# Designing a nanobody against a Ligilactobacillus murinus transcriptional regulator

The binder covers a mixed surface on this transcriptional regulator from Ligilactobacillus murinus: helices bearing aromatic, aliphatic and charged side chains, and the loops beside them. The binder is a nanobody with three variable loops, CDR1 to CDR3. All structures and binding changes here are computational predictions, and none has been confirmed by measurement.

Target sequence: MSNERDPLFMICPFTTTSRVVSGKWAVLVLFFLKDGPKRFGQLKKLLPDIAETTLTKQLRQLEKDKLIKRQVYPEVPPRVEYYLSPQGEAFKKVLDSIEEWGTNYIKYLQQTDN

Starting nanobody: QVQLVESGGGSAQPGGSLRLSCAVSGSIFLINSMGWFRQAPGKQRELVARIRVLADKINYADSVKGRFTISRDNGWNTVYLQSNSLKPEDSAVYYCNVEAVPPKKLENEDYWGQGTQVTVSS

Folding the sequences together gives this model.
């Protein structure tokens, strides 16, 4: 989104977390990296409707925020994999809580059928 | 685990209409697309209409543009195909398709219904 600094960033845990995982794609990309490293093409197959430029930008931002790392293997052509950093691994507990709460919330929304 | 059940097929006169429905059930973590394909005898299965969920885009085959409308309910439990101005060449078995990631396997996979016959008489 913006490069504008939030005055609560690095101060308030909720605001800091919100900025880091903001947008449609950040949480989904982190979720799909939970079970191990993935190449760009593998992430694209899991999220086929994300534009390649959007996925590239999302991966760069997650790497900049130190939630994922990129490993280049010197093959021909080079193989590039993305994986969770130690901070990204620690975020798995948050992802599990979001999934649990979100699943129940979806059931509630479907029952209230407004 | 994911199950798709089509309904609403049948016979129609040229120029007539049918509304197809597909009920989606089972454990799904992420739906990437929902849509309809069709297959006439001796032909390959072809896309009719598809909703690309996260892109919020709809694709139609050229042969059905302006005549068919795909839609869904708010909970993504049902996808519909309103098929207007039917032609004999629309006669086929219509299959519901869902492209989705189930919660345990974490792979994007295609799921198919059993199909429902649409017959447009001449």
């Amino acid at each position: 989104m913006s490069n504008e600094r939030d005055p609560l960033f690095m101060i308030c845990p909720f605001t800091t977390t919100s900025r880091v995982v903001s947008g449609k794609w950040a949480v989904l990309v982190l979720f799909f990296l939970k079970d191990g490293p993935k190449r760009f093409g593998q992430l694209k197959k899991l999220l086929p409707d994300i534009a390649e430029t959007t996925l590239t930008k999302q991966l760069r931002q997650l790497e900049k925020d130190k939630l994922i790392k990129r490993q280049v293997y010197p093959e021909v052509p080079p193989r590039v994999e993305y994986y969770l950093s130690p901070q990204g691994e620690a975020f798995k507990k948050v992802l599990d809580s979001i999934e649990e709460w979100g699943t129940n919330y979806i059931k509630y929304l479907q029952q209230t059928d407004n | 685990q994911v199950q798709l059940v089509e309904s609403g097929g049948g016979s129609a006169q040229p120029g007539g209409s049918l509304r197809l429905s597909c009920a989606v059930s089972g454990s799904i973590f992420l739906i990437n697309s929902m849509g309809w394909f069709r297959q006439a005898p001796g032909k390959q299965r072809e896309l009719v209409a598809r909703i690309r969920v996260l892109a919020d885009k709809i694709n139609y085959a050229d042969s059905v543009k302006g005549r068919f409308t795909i839609s869904r309910d708010n909970g993504w439990n049902t996808v519909y195909l309103q098929s207007n101005s039917l032609k004999p060449e629309d006669s086929a078995v219509y299959y519901c398709n869902v492209e989705a990631v189930p919660p345990k396997k974490l792979e994007n996979e295609d799921y198919w219904g059993q199909g429902t016959q649409v017959t447009v008489s001449s």

Residues are numbered sequentially along each chain, without an antibody numbering scheme. Each step makes one mutation in the binder and compares it with the baseline, the best design so far.

## The target's loop around Pro48 and Asp49

What does N32T do in CDR1? Asn32 hydrogen-bonds to the backbone of target Leu46 and rests against Pro48. The mutation is predicted to be neutral, and the baseline stays. Threonine is also small and polar, which may suffice, but no reliable pose shows its contacts.

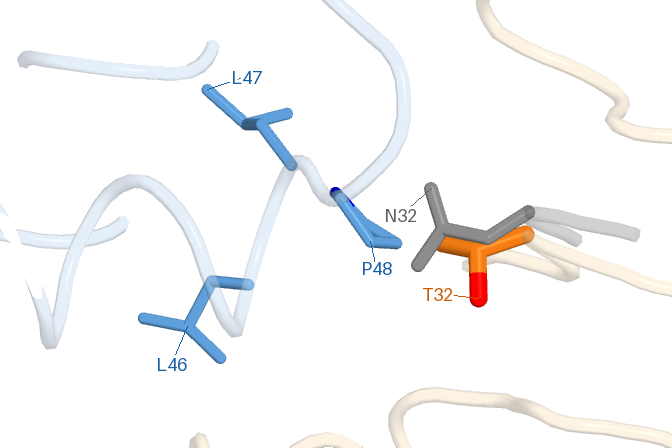
N32T beside target Leu46, Leu47 and Pro48, with the old side chain gray, the new one orange and target residues blue. Dashes in these pictures mark polar contacts in a single prediction; the discussion ignores those that don't recur across predictions.

How does R52Y fare in CDR2? Arg52 lies against target Asp49 and forms a salt bridge with it. With tyrosine, the modelled interaction gets weaker. Its placement is uncertain, but losing the positive charge beside an aspartate is a likely cause.

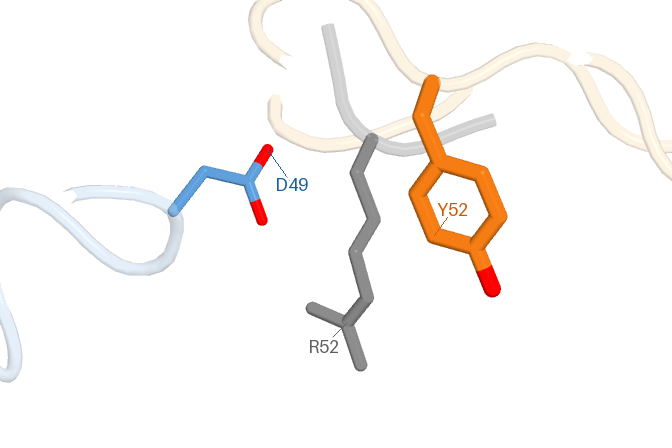
R52Y with target Asp49.

What follows from A55I, also in CDR2? Ala55 touches the same target residue, Asp49. The mutation is predicted to be beneficial and joins the baseline. Isoleucine keeps that partner, and its larger, branched side chain probably fits against it more closely.

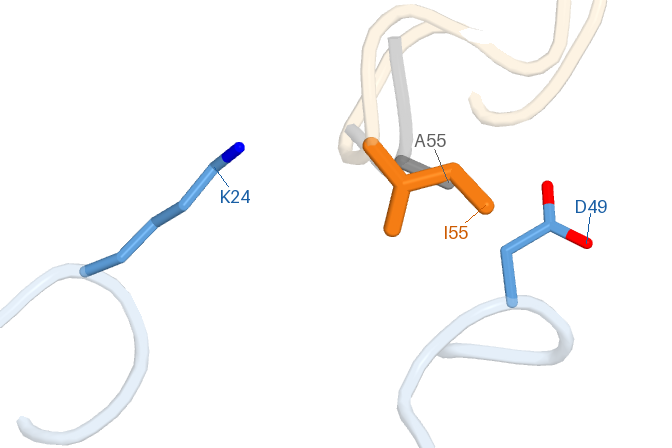
A55I with target Lys24 and Asp49.

## The helical face and the neighbouring loop

How does the interface respond to V101A in CDR3? Val101 sits against the ring of target Phe32. The variant is expected to be a much weaker binder. No dependable pose emerges, though removing two methyl groups could leave a gap in the hydrophobic packing.

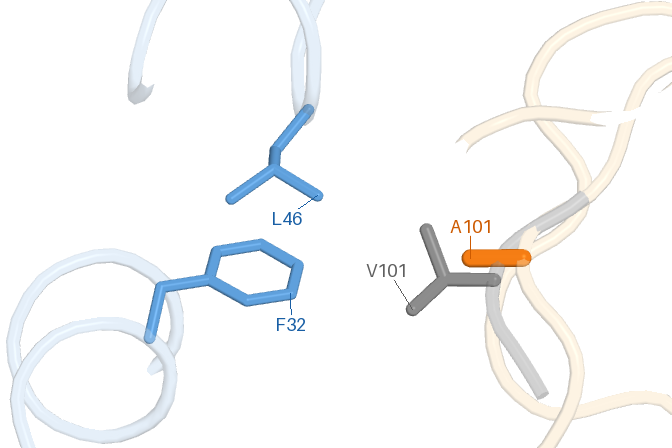
V101A near target Phe32 and Leu46.

What happens with R52N? Binder Arg52 still pairs with target Asp49. Asparagine is predicted to be strongly deleterious. The complex cannot be modelled with confidence, but a short, neutral amide plausibly lacks both the reach and the charge for this pairing.

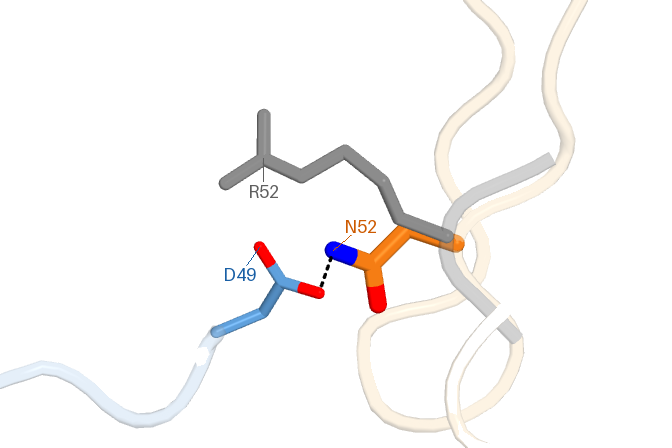
R52N with target Asp49.

What is the effect of N108W in CDR3? Asn108 makes a hydrogen bond to the backbone of target Lys45. The modelled interaction gets far weaker. Tryptophan's position is unresolved, and its large ring may simply not fit where a small amide meets the main chain.

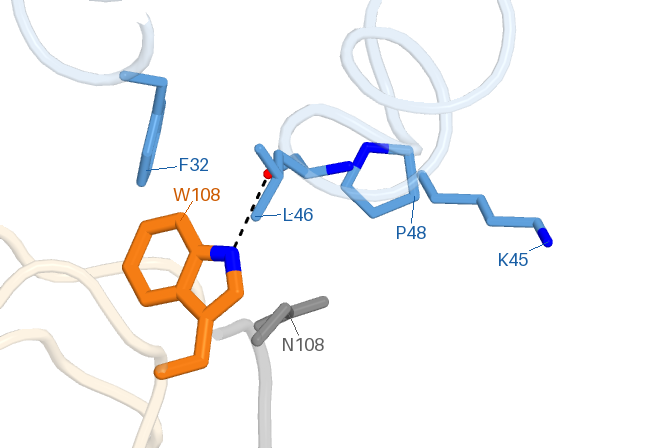
N108W near target Phe32, Lys45, Leu46 and Pro48.

And P103R, in the same loop? Pro103 only grazes target Phe31. This mutation is expected to help and is carried forward. Arginine lies against Phe31 and Glu99 and forms a salt bridge with the latter, which probably outweighs the like charge of nearby target Lys34. Elsewhere, binder Leu54 trades its backbone hydrogen bond to target Lys24 for contact with Leu47.

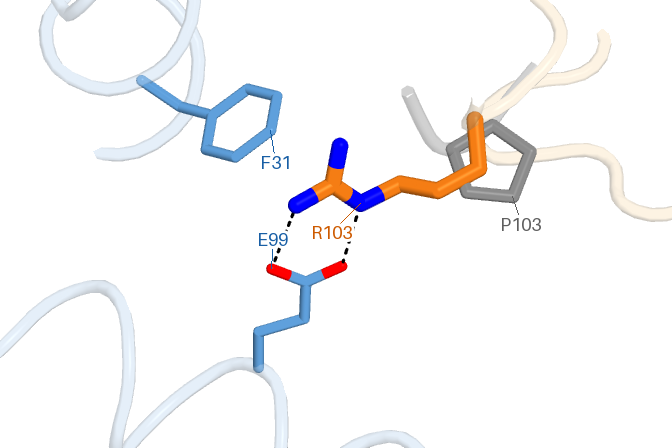
P103R with target Phe31 and Glu99.

## The hydrophobic patch and its rim

What does L30V change in CDR1? In the current baseline, Leu30 lightly brushes target Phe32, Leu46 and Leu47. Valine is predicted to be deleterious. It makes similarly faint contact with Leu28, Phe32 and Leu47, so the contacts offer no clear explanation.

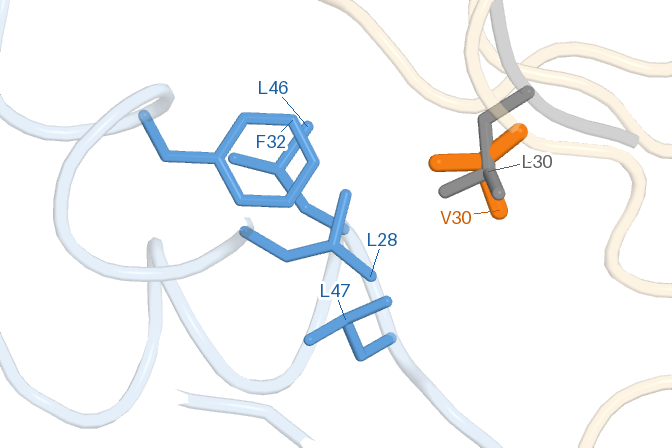
L30V among target Leu28, Phe32, Leu46 and Leu47.

How does R103L compare? Binder Arg103 contacts target Phe31 and bridges to Glu99, with Lys34 close by. The leucine variant is expected to be a weaker binder. It leaves Phe31 and only skims Glu99. Since proline also trails arginine, length and positive charge seem to matter here.

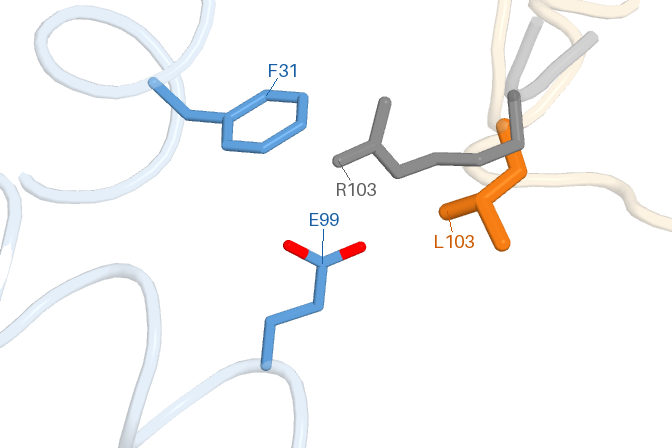
R103L with target Phe31 and Glu99.

What comes of L54F in CDR2? Leu54 nestles against target Trp25 and Leu47. Phenylalanine is expected to hurt badly. There is no trustworthy pose to inspect, but a rigid ring may be too bulky for the space leucine occupies.

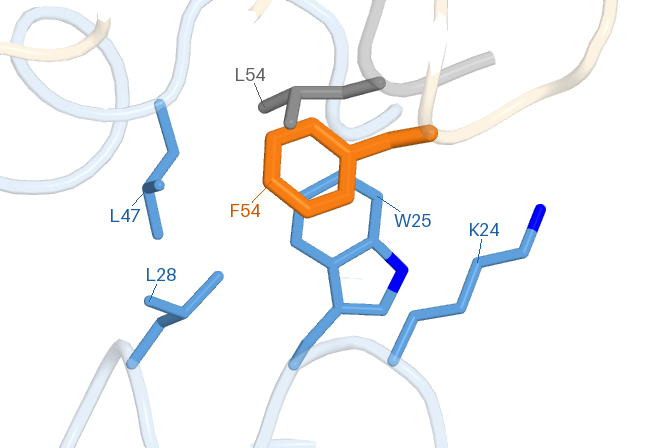
L54F among target Lys24, Trp25, Leu28 and Leu47.

## The stretch from Lys45 to Asp49

Where does N108T lead? Binder Asn108 is hydrogen-bonded to the main chain of target Lys45. The modelled interaction gets weaker. Threonine keeps that bond, but binder Asn32 loses its own to target Leu46. Taken with the tryptophan result, this suggests that asparagine's size and geometry suit the site.

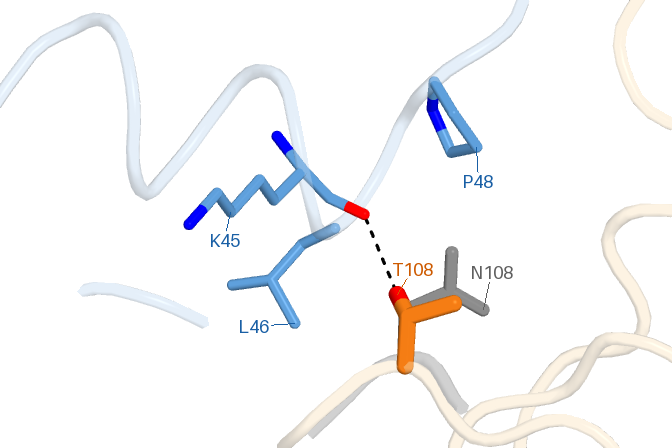
N108T beside target Lys45, Leu46 and Pro48.

What about I55M? Binder Ile55 rests on target Asp49. Methionine is predicted to be highly deleterious. It still touches Asp49, while binder Leu54 loses contact with target Leu47. Isoleucine outperforms both alanine and methionine, so its compact, branched shape may matter more than size alone.

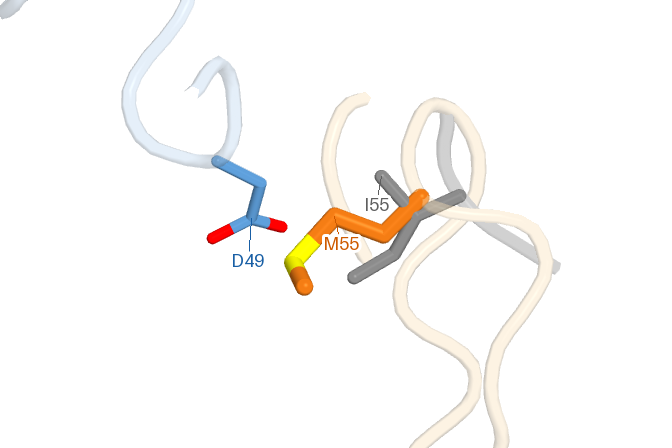
I55M with target Asp49.

How does N32A play out? Binder Asn32 meets both the backbone of target Leu46 and the ring of Pro48. The result is expected to be a far weaker binder. Alanine keeps the Pro48 contact but has no side-chain group for the hydrogen bond, a likely cause. Binder Arg103 also stops packing against target Phe31 and Glu99, although Leu54 regains its bond to target Lys24.

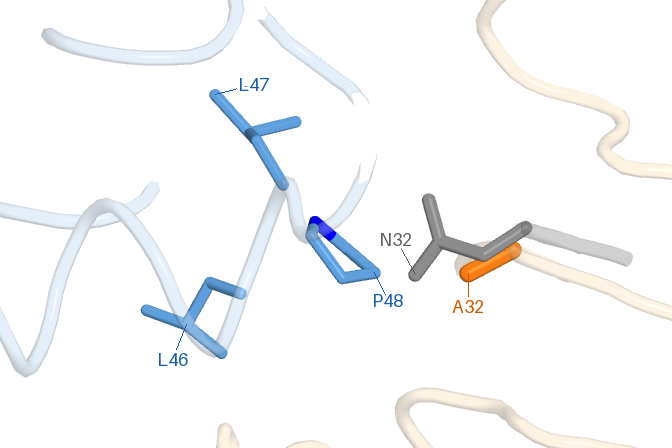
N32A beside target Leu46, Leu47 and Pro48.

What difference does R52K make? Binder Arg52 both touches target Asp49 and forms an ion pair with it. The mutation is predicted to be neutral and is not adopted. Lysine stays against Asp49 without a salt bridge, and binder Leu54 slips off target Leu47. Compared with tyrosine and asparagine, a long, positive side chain appears to be enough.

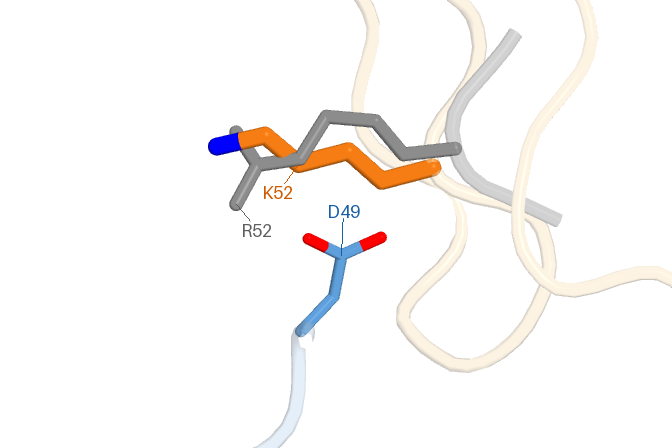
R52K with target Asp49.

How is N32M received? Again the mutation replaces the binder amide that bonds to target Leu46 beside Pro48. It is expected to hurt. Methionine touches Pro48 but loses the hydrogen bond. Binder Leu30 gains contact with target Leu28, and Val101 and Leu106 with target Phe32. However, binder Gly75 loses its backbone bond to target Gln110, and Arg103 its packing on Phe31 and Glu99. The added hydrophobic contact apparently cannot offset these losses.

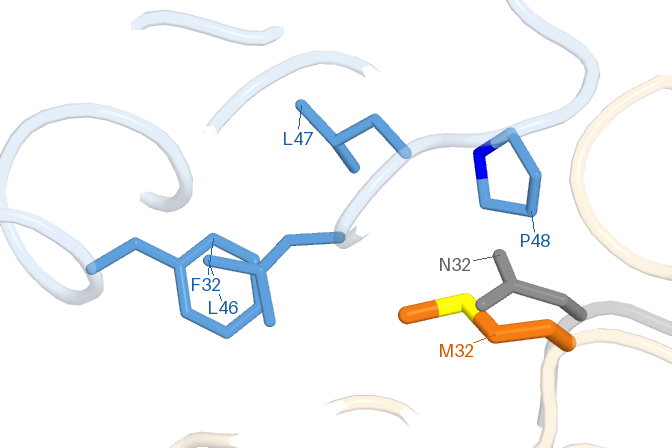
N32M near target Phe32, Leu46, Leu47 and Pro48.

## The phenylalanines and the adjoining loop

What does L106G do in CDR3? Leu106 leans on target Phe31. With glycine, the modelled interaction gets much weaker, and the residue merely brushes target Leu46. Binder Phe29 comes away from target Leu28 and Phe32, and Leu54 from target Leu47. New contacts form (binder Leu54, Ile55 and Val101 with target Lys24, Trp25 and Phe32, respectively), but they probably cannot replace the lost hydrophobic cover.

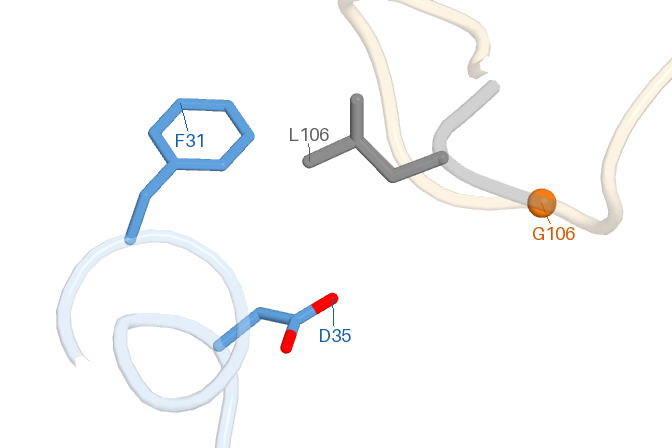
L106G near target Phe31 and Asp35.

What is the outcome of N32D? Binder Asn32 sits by target Pro48, bonded to the Leu46 backbone. Aspartate is predicted to be severely deleterious and yields no reliable pose. It resembles asparagine in shape but cannot donate a side-chain hydrogen bond, and its charge may be repelled by target Asp49. Threonine, the only tolerated replacement, remains an uncharged donor.

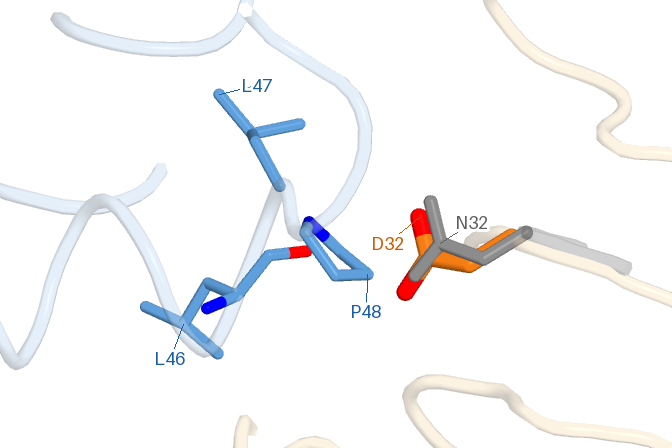
N32D beside target Leu46, Leu47 and Pro48.

What does S33R bring to CDR1? Ser33 has no consistent contact with the target. The modelled interaction gets stronger, and the mutation enters the baseline. Arginine reaches target Asp49 and forms a second salt bridge alongside that of binder Arg52. This probably outweighs the loss of contact between binder Leu54 and target Leu47.

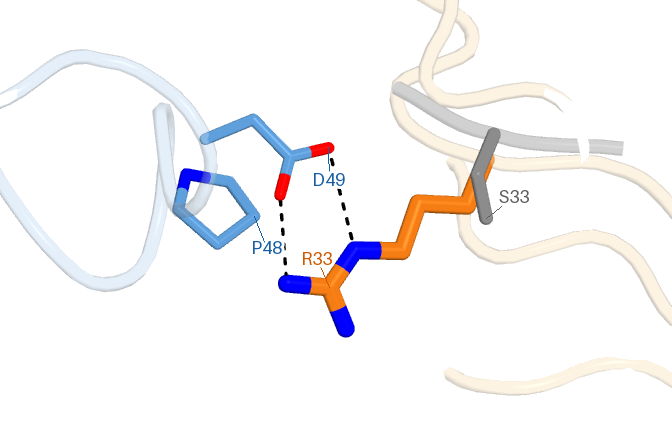
S33R with target Pro48 and Asp49.

## The whole interface

The best design carries A55I, P103R and S33R. It is expected to be a much stronger binder than the starting nanobody, though confidence in its modelled interface is only moderate.

Final nanobody: QVQLVESGGGSAQPGGSLRLSCAVSGSIFLINRMGWFRQAPGKQRELVARIRVLIDKINYADSVKGRFTISRDNGWNTVYLQSNSLKPEDSAVYYCNVEAVPRKKLENEDYWGQGTQVTVSS

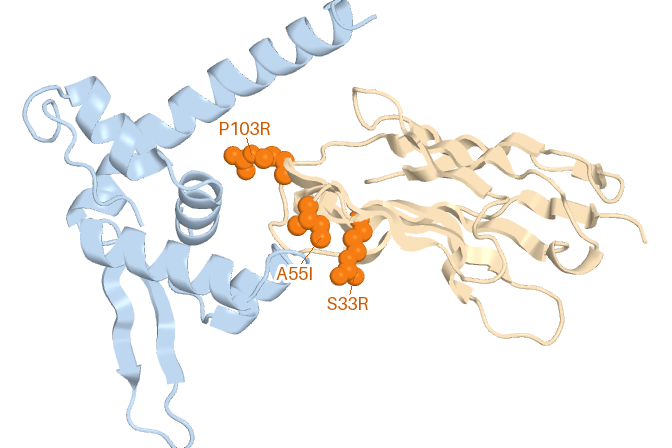
The final complex, with the target pale blue, the binder pale orange and side chains that differ from the start as orange spheres.

The predictions favor long, positive side chains facing the target's acidic residues. Binder Arg33 and Arg52 pair with Asp49, with lysine tolerated at 52, and Arg103 pairs with Glu99 while touching Phe31. Branched Ile55 is the preferred additional neighbour for Asp49.

They also favor well-fitted hydrophobic cover. Binder Phe29, never mutated, spans target Leu28, Phe31 and Phe32. Leu30 meets target Phe32, Leu54 meets Trp25, Leu106 meets Phe31, and Val101 ends up against Leu46. The target backbone at Leu46 and Lys45 is best served by small, uncharged hydrogen-bonding groups, namely binder Asn32 and Asn108.

On these predictions, a binder should avoid shrinking positions 30, 101 or 106, placing large rings at 54 or 108, or using methionine at 55. It should also avoid losing the positive charge at 52 or 103, and putting a nonpolar or acidic side chain at 32.